Scientist: The target is the CRM domain of maize CFM3: ETITDEERFMFRKLGLRMKAFLLLGRRGVFDGTIENMHLHWKYRELVKILVKAKSFADVKRIALSLEAESGGILVSVDKVSKGYAIVVFRGKNYRRPSSLR

The starting antibody Fv, numbered sequentially along each of its heavy (HC) and light (LC) chains, is: VH: QVQLVESGGGVVRPGRSLRLSCAASGFTLSSHGMNWVRQAPGKGLEWVAYIFSTGRYKYYRDSVKGRFTISRDDSKNTLYLQMNSLRTEDTAVYYCARRKIGYDSEGQSFPLLLVWGLGTTVTVSS VL: DIVMTQSPLSLSVTPGEPASISCRSSQSLLLSDGNTYLDWYLQKPGHSPQLLIYLVSNRFSGVPDRFSGSGSGTEYTLKISRVEAEDVGVYYCMQSIEITLTFGQGTKLEIK

Backbone model:
Amino acid sequence: ETITDEERFMFRKLGLRMKAFLLLGRRGVFDGTIENMHLHWKYRELVKILVKAKSFADVKRIALSLEAESGGILVSVDKVSKGYAIVVFRGKNYRRPSSLR
Amino acid sequence: QVQLVESGGGVVRPGRSLRLSCAASGFTLSSHGMNWVRQAPGKGLEWVAYIFSTGRYKYYRDSVKGRFTISRDDSKNTLYLQMNSLRTEDTAVYYCARRKIGYDSEGQSFPLLLVWGLGTTVTVSS
Amino acid sequence: DIVMTQSPLSLSVTPGEPASISCRSSQSLLLSDGNTYLDWYLQKPGHSPQLLIYLVSNRFSGVPDRFSGSGSGTEYTLKISRVEAEDVGVYYCMQSIEITLTFGQGTKLEIK
């Protein structure tokens, strides 16, 4: 599944104005991260994740991992005042995985 | 040649309905989000509605919510605005406008209303 | 909604002279990505609006370099260094930081 350039830009703008739902620090991605993304996606199509204490290269690796493991679509990775913001879209045909609570 | 042409305007009494059409040529409507923007006689521009390229999301100015419906038929390359319960304050020239995300030579995006239609006039009067 | 306020609403300029148009927004147009979502459009007599300047200061392709934009926060300016007859029309600032776009009232530029 893909999104158009227009959708990507609009989702990025909307996501960057959202309050971050998750904060990832030095540990990065952990087991509860994906579950929490899907909890958020019950009510919102976009999730914003703030990543601190990581280099841009590490944040891009994290973003790609989140995309792959969540089944979502990576919208953007943007430098912000105290780290990086990752915005992930749940997908146009989103169904909550049965293996998650 | 990229072009947008509106039609369906006219003179109607308050409370009546009109359906505006915006025919696109020279590009595929399905790749672009589309806006309706209006301009009352002697007044400035006023945004009315927006629909995503996929049609999944629609947004309206508060004064038209519940009365106007934006829609698209990508097989006909046409954008629509269904206007119900028209009021005198809806009197305006209505433009459709294509939103485009372009990139400059440095890769920075700009979200712009680059292509505008010719406009169609709606007059709501008793 | 974000209110956009322009001044002056009308401007009469001798050809070859400069012109300056101000635009003020009711809140910051700066997004956390570092971009400021303020654009300028010109509507020439009898025509639909056309883009002049995007993201405060970037001239759209084909726009003469006598047009320049500046500003930050909530205050913005469009300048024309030497007005020409083809510049007549109504100038609008617009915010695109929100999906619900809003325009200034317009500034009508005329030649003396």
């Amino acid at each position: 599944e893909t999104i158009t350039d227009e959708e990507r830009f609009m989702f990025r703008k909307l996501g960057l104005r959202m309050k971050a739902f998750l904060l990832l620090g030095r540990r990065g991605v952990f087991d509860g991260t994906i579950e929490n993304m899907h909890l958020h996606w019950k009510y919102r199509e976009l999730v914003k994740i703030l990543v601190k204490a990581k280099s841009f290269a590490d944040v891009k690796r994290i973003a790609l991992s989140l995309e792959a493991e969540s089944g979502g679509i990576l919208v953007s990775v943007d430098k912000v005042s105290k780290g990086y913001a990752i915005v992930v879209f749940r997908g146009k045909n989103y169904r909550r995985p049965s293996s998650l609570r | 040649q990229v072009q947008l042409v509106e039609s369906g305007g006219g003179v109607v009494r308050p409370g009546r309905s009109l359906r505006l059409s915006c025919a696109a040529s020279g590009f595929t409507l399905s790749s672009h989000g589309m806006n309706w923007v209006r301009q009352a006689p002697g007044k400035g521009l006023e945004w009315v509605a927006y629909i995503f390229s996929t049609g999944r999301y629609k947004y309206y100015r508060d004064s038209v919510k519940g009365r106007f419906t934006i829609s698209r038929d990508d097989s006909k390359n046409t954008l629509y605005l269904q206007m119900n319960s028209l009021r005198t304050e809806d009197t305006a020239v209505y433009y459709c406008a294509r939103r485009k995300i372009g990139y400059d030579s440095e890769g920075q995006s700009f979200p712009l209303l680059l292509v505008w239609g010719l406009g169609t006039t709606v007059t709501v009067s008793s | 909604d974000i209110v956009m306020t322009q001044s002056p609403l009308s401007l009469s300029v001798t050809p070859g002279e400069p012109a300056s148009i101000s635009c003020r927004s009711s809140q910051s147009l700066l997004l956390s990505d570092g971009n400021t979502y303020l654009d300028w459009y010109l509507q020439k007599p009898g025509h639909s609006p056309q883009l002049l300047i995007y993201l405060v200061s970037n001239r759209f392709s084909g726009v003469p370099d006598r047009f320049s934009g500046s500003g930050s926060g909530t205050e913005y300016t469009l300048k024309i260094s030497r007005v020409e007859a083809e510049d007549v029309g109504v100038y609008y600032c617009m915010q695109s930081i929100e999906i619900t776009l809003t325009f200034g009232q317009g500034t009508k530029l005329e030649i003396k």

Colleague: All structures and binding outcomes here are computed predictions, not measurements.

Scientist: In the first trial, does HC S53K/HC Y59V/LC E98Y damage binding?

Colleague: It does; predicted binding suffers. Originally, HC Ser53 hydrogen-bonds to target Thr4 and Glu6, HC Tyr59 grazes target Leu14, and LC Glu98 forms a salt bridge with target Arg17. The variant cannot be placed reliably, and no single replacement can be blamed.

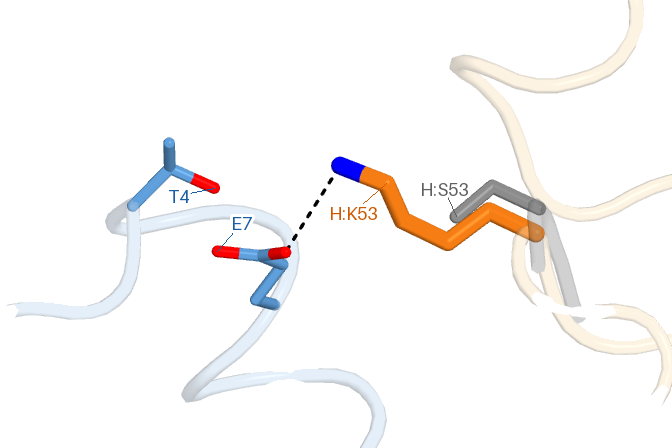
HC S53K is shown with the old binder overlaid on the new pose, the old side chain gray, the new one orange, and target Thr4 and Glu7 blue. In every panel, a dashed line is a polar contact in that particular model; a bond that most other predictions lack is treated as absent in the text.

Scientist: Is HC S53N tighter or looser than the working design?

Colleague: Neither; predicted affinity is about the same, so serine stays. Asparagine keeps the hydrogen bond to target Thr4 but only rests against Glu6. A new salt bridge from HC Arg99 to that glutamate may compensate.

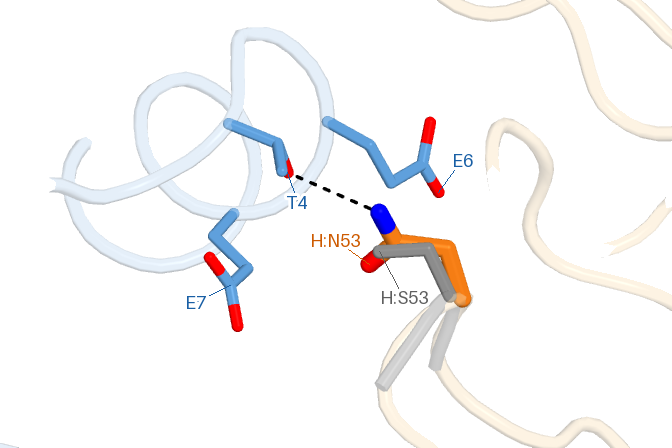
HC S53N is shown with target Thr4, Glu6 and Glu7.

Scientist: Does the HC T54S variant bind more tightly?

Colleague: No, modelled binding is weaker. HC Thr54 hydrogen-bonds to and lies against target Glu7. Serine keeps the hydroxyl, so the missing methyl group may matter, though the new pose is too uncertain to confirm this.

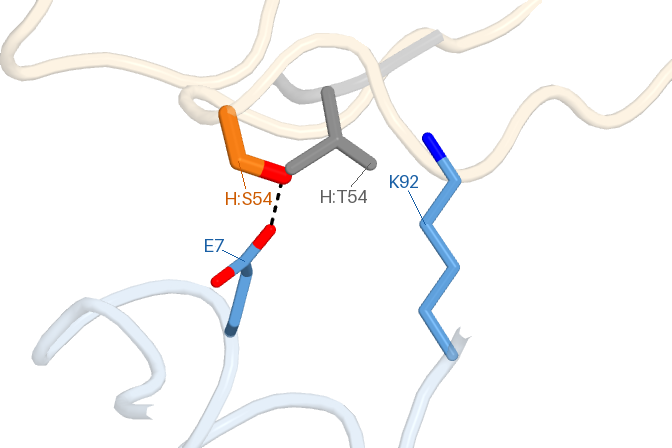
HC T54S is shown with target Glu7 and Lys92.

Scientist: Does HC G33K/HC S109L/LC D33W retain, exceed or fall short of the working design's binding?

Colleague: It is predicted to fall short, with no dependable pose. In the working design, the HC Gly33 backbone hydrogen-bonds to target Glu6, HC Ser109 contacts target Phe9, and LC Asp33 pairs with target Arg12. All three replacements add bulk, so crowding is plausible, but their effects cannot be separated.

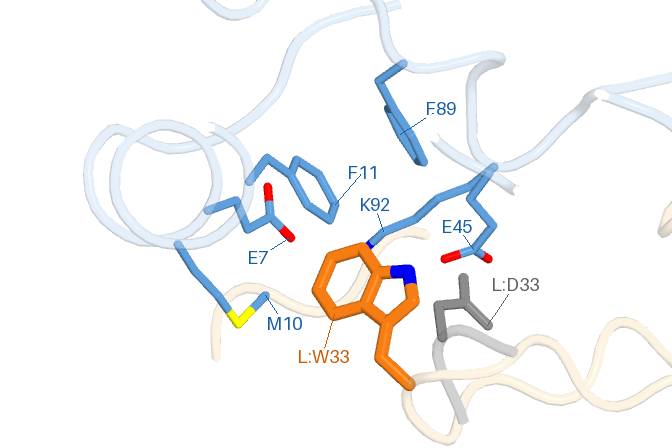
LC D33W is shown with target Glu7, Met10, Phe11 and Glu45, the old binder overlaid on the new pose.

Scientist: Does HC R99N/LC I97A harm binding?

Colleague: It does; computed binding drops. HC Arg99 lies against target Met10, while LC Ile97 skims target Lys13 and Arg17. Shorter side chains might lose that reach, but the variant's placement is unresolved.

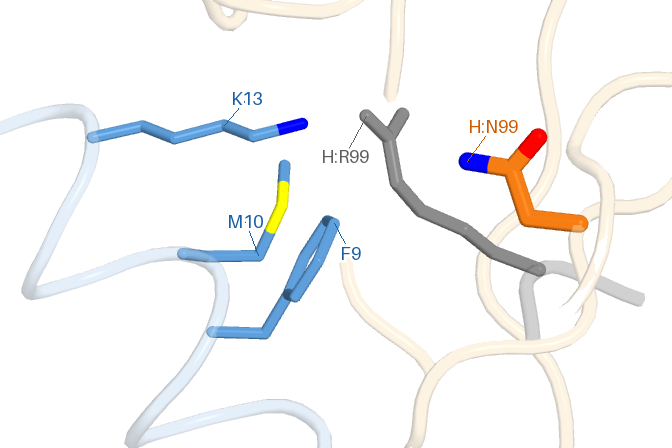
HC R99N is shown with target Phe9, Met10 and Lys13.

Scientist: Does HC S53D make a tighter or a looser binder?

Colleague: Tighter, by prediction, and it becomes the working design. Aspartate keeps the hydrogen bond to target Thr4 and fits against Thr4 and Glu6, despite the like charge of nearby Glu7. The LC gains contacts with target Arg17 and Val80, while HC Arg56 loses its salt bridge to target Glu45. Since asparagine makes similar local contacts without benefit, those contacts don't explain the gain.

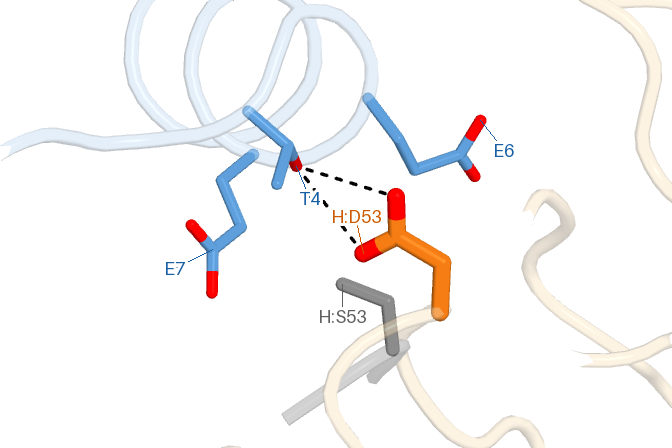
HC S53D is shown with target Thr4, Glu6 and Glu7.

Scientist: Does HC P111R strengthen binding?

Colleague: No, predicted binding weakens. HC Pro111 sits against target Phe9. A long, charged arginine may fit poorly beside that ring, although there is no trustworthy pose to check.

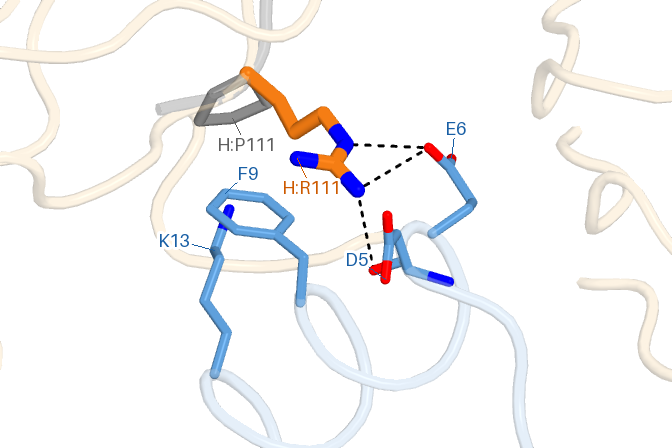
HC P111R is shown with target Asp5, Glu6, Phe9 and Lys13.

Scientist: Does LC D33S match, exceed or trail the working design?

Colleague: It exceeds it in modelled binding and is kept. The salt bridge to target Arg12 gives way to packing and a backbone-to-backbone hydrogen bond with target Lys79, in a strand. Elsewhere, HC Arg56 regains its bridge to target Glu45, and HC Thr54 loses its hydrogen bond to target Glu7. The smaller residue may let the loop settle against the strand.

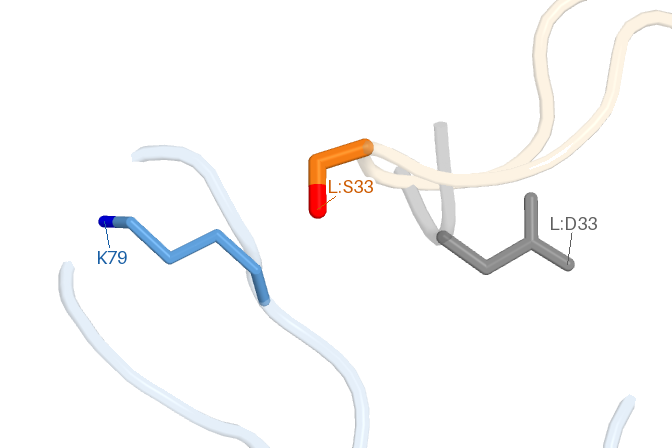
LC D33S is shown with target Lys79, the old binder overlaid on the new pose.

Scientist: Does HC S31D/HC P111G/LC L101Y damage binding?

Colleague: It doesn't; predicted binding improves, and all three carry forward. HC position 31 only brushes target Glu6 before and after, HC Gly111 gives up most of proline's contact with target Phe9, and neither residue at LC position 101 steadily meets the target. Elsewhere, packing is gained at target Glu7 and Leu14 and lost between LC Tyr37 and target Phe9. These contacts offer no clear explanation.

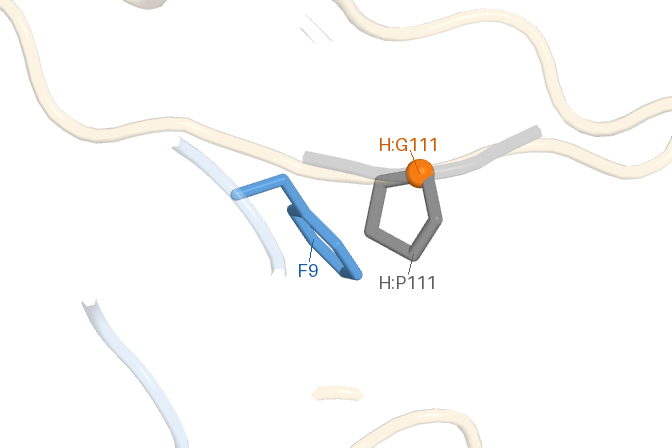
HC P111G is shown with target Phe9.

Scientist: Is the HC F52T variant tighter or looser?

Colleague: Slightly tighter in the prediction, so it is kept. Phenylalanine spans target Glu6, Glu7, Met10 and Phe11, whereas threonine contacts only Met10. However, HC Thr54 recovers its hydrogen bond to target Glu7, and HC Arg56 bonds to the backbone of target Lys92. Less bulk may let these neighbours sit better.

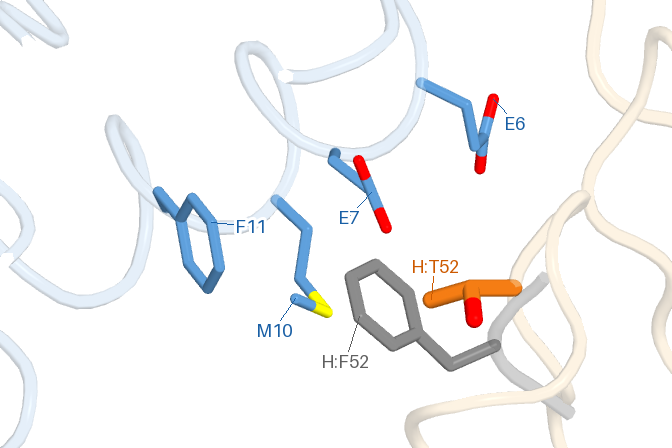
HC F52T is shown with target Glu6, Glu7, Met10 and Phe11.

Scientist: Does the LC S32F variant hold the target more tightly?

Colleague: No, it is expected to bind more weakly. Serine lightly touches target Leu16, Asp78, Lys79 and Val80, while phenylalanine presses against Lys79, Val80 and Ser81. Despite some new contacts, LC Ser33 loses its hydrogen bond to the target Lys79 backbone, and LC Leu31 loses its packing against target Lys13. The ring may displace the loop.

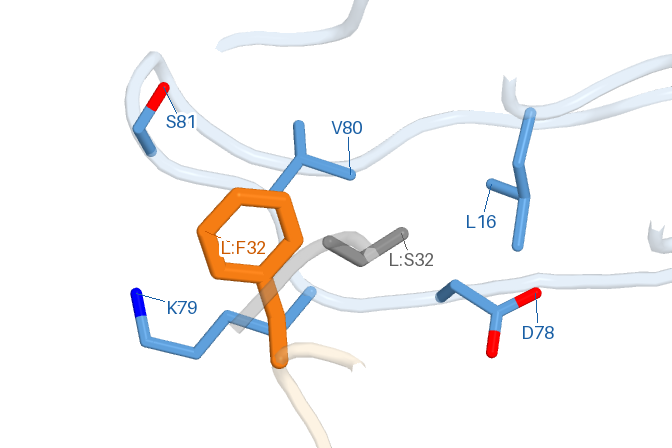
LC S32F is shown with target Leu16, Lys79, Val80 and Ser81.

Scientist: Does LC S33D retain, exceed or fall short of the working design's binding?

Colleague: It is predicted to exceed it, so aspartate returns. The hydrogen bond to target Lys79 is traded for the original salt bridge with target Arg12. LC Ser32 settles against target Val80, while HC Arg56 again loses its bridge to target Glu45. Both directions of this swap have helped, so the preference may depend on the replacements adopted in between.

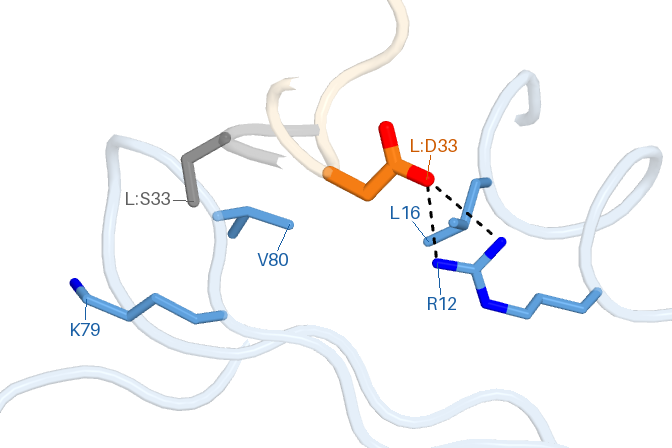
LC S33D is shown with target Arg12, Leu16, Lys79 and Val80.

Scientist: Does HC R56D/LC S32I impair binding?

Colleague: It doesn't; computed binding improves slightly, and both are kept. HC Asp56 exchanges arginine's hydrogen bond to the target Lys92 backbone for a salt bridge with that lysine, although target Glu7 brings a like charge close. LC Ile32 extends serine's contact with target Val80 to Leu16 and Lys48, a largely nonpolar patch that may suit it better than it suits phenylalanine. Either replacement could supply the gain.

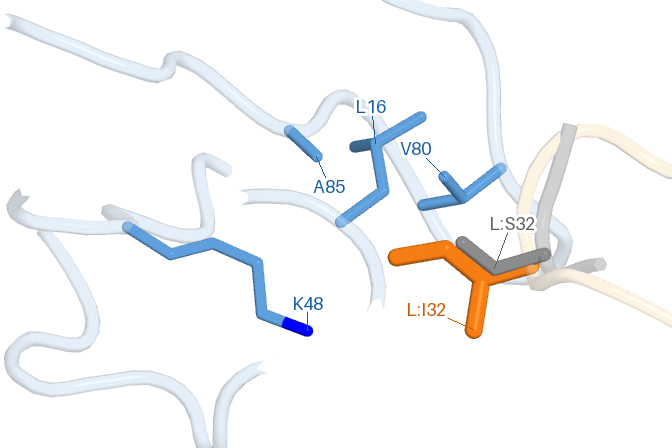
LC S32I is shown with target Leu16, Lys48, Val80 and Ala85.

Scientist: Does HC I101N tighten binding?

Colleague: No, predicted binding is essentially unchanged, and isoleucine stays. Asparagine keeps the contact with target Phe9 and turns packing against target Glu6 into a hydrogen bond. Gains elsewhere, including HC Tyr103 meeting target Phe9 and Arg12, may be offset by lost contacts with target Met10 and Glu45.

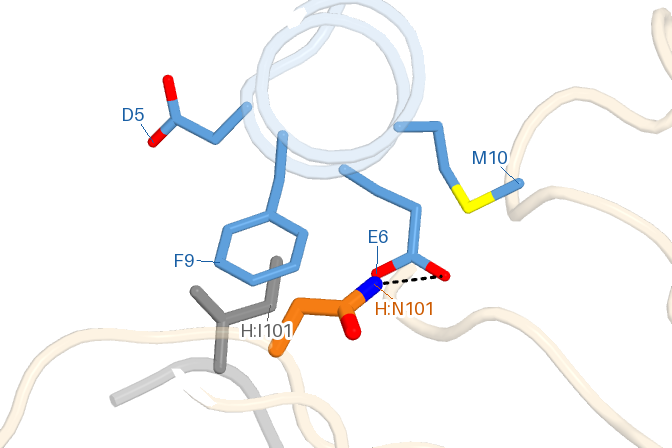
HC I101N is shown with target Asp5, Glu6, Phe9 and Met10.

Scientist: Does HC Y57L/HC Q108F match, exceed or trail the working design?

Colleague: It trails far behind in predicted binding. HC Tyr57 covers target Met10, Phe11 and Glu45 and hydrogen-bonds to that glutamate, whereas leucine keeps only Phe11. HC Phe108 hardly reaches target Arg12, which glutamine lies against, and HC Ser109 loses its backbone hydrogen bond to that arginine. Both replacements may contribute.

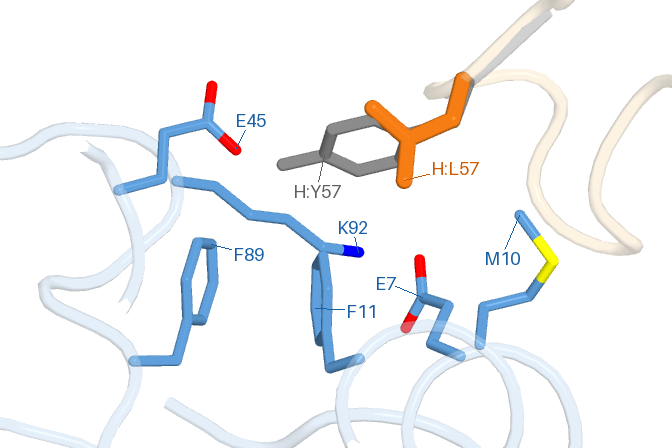
HC Y57L is shown with target Met10, Phe11, Glu45 and Phe89.

Scientist: Which design is best overall?

Colleague: The one carrying HC S31D/F52T/S53D/R56D/P111G and LC S32I/L101Y. Its interface is confidently modelled, and its predicted binding is far better than at the start: VH: QVQLVESGGGVVRPGRSLRLSCAASGFTLSDHGMNWVRQAPGKGLEWVAYITDTGDYKYYRDSVKGRFTISRDDSKNTLYLQMNSLRTEDTAVYYCARRKIGYDSEGQSFGLLLVWGLGTTVTVSS VL: DIVMTQSPLSLSVTPGEPASISCRSSQSLLLIDGNTYLDWYLQKPGHSPQLLIYLVSNRFSGVPDRFSGSGSGTEYTLKISRVEAEDVGVYYCMQSIEITYTFGQGTKLEIK

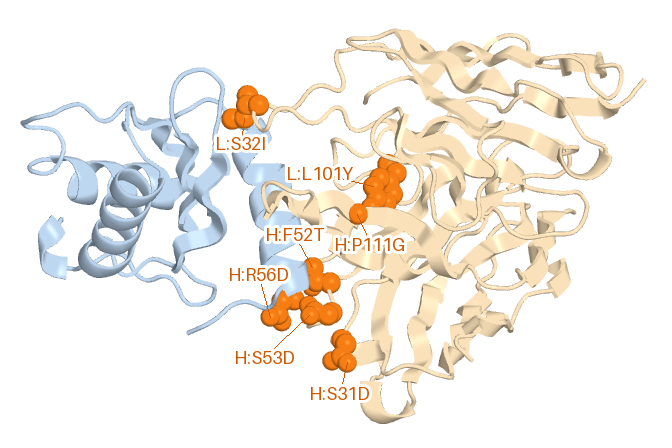
The final complex shows the target in pale blue and the binder in pale orange, with side chains that differ from the start as orange spheres.

Scientist: What does this target want from a binder?

Colleague: The predictions favor matching the changing chemistry along its helix. At the acidic end, target Thr4, Glu6 and Glu7 take hydrogen bonds from HC Asp53, Tyr50 and Thr54 respectively, and HC Arg99 pairs with target Glu6. Nonpolar target Phe9, Met10, Phe11 and Leu14 suit aromatic or aliphatic partners such as HC Tyr57, HC Ile101 and LC Ile99. Basic target Arg12 and Arg17 suit the acids LC Asp33 and Glu98.

Beyond the helix, the favored design puts HC Asp56 by target Lys92 and LC Ile32 by target Val80, though their benefit is only seen together. A small threonine suffices at HC position 52. The predictions disfavor serine at HC 54, arginine at HC 111, phenylalanine at LC 32 and, most strongly, the combination HC Y57L/HC Q108F.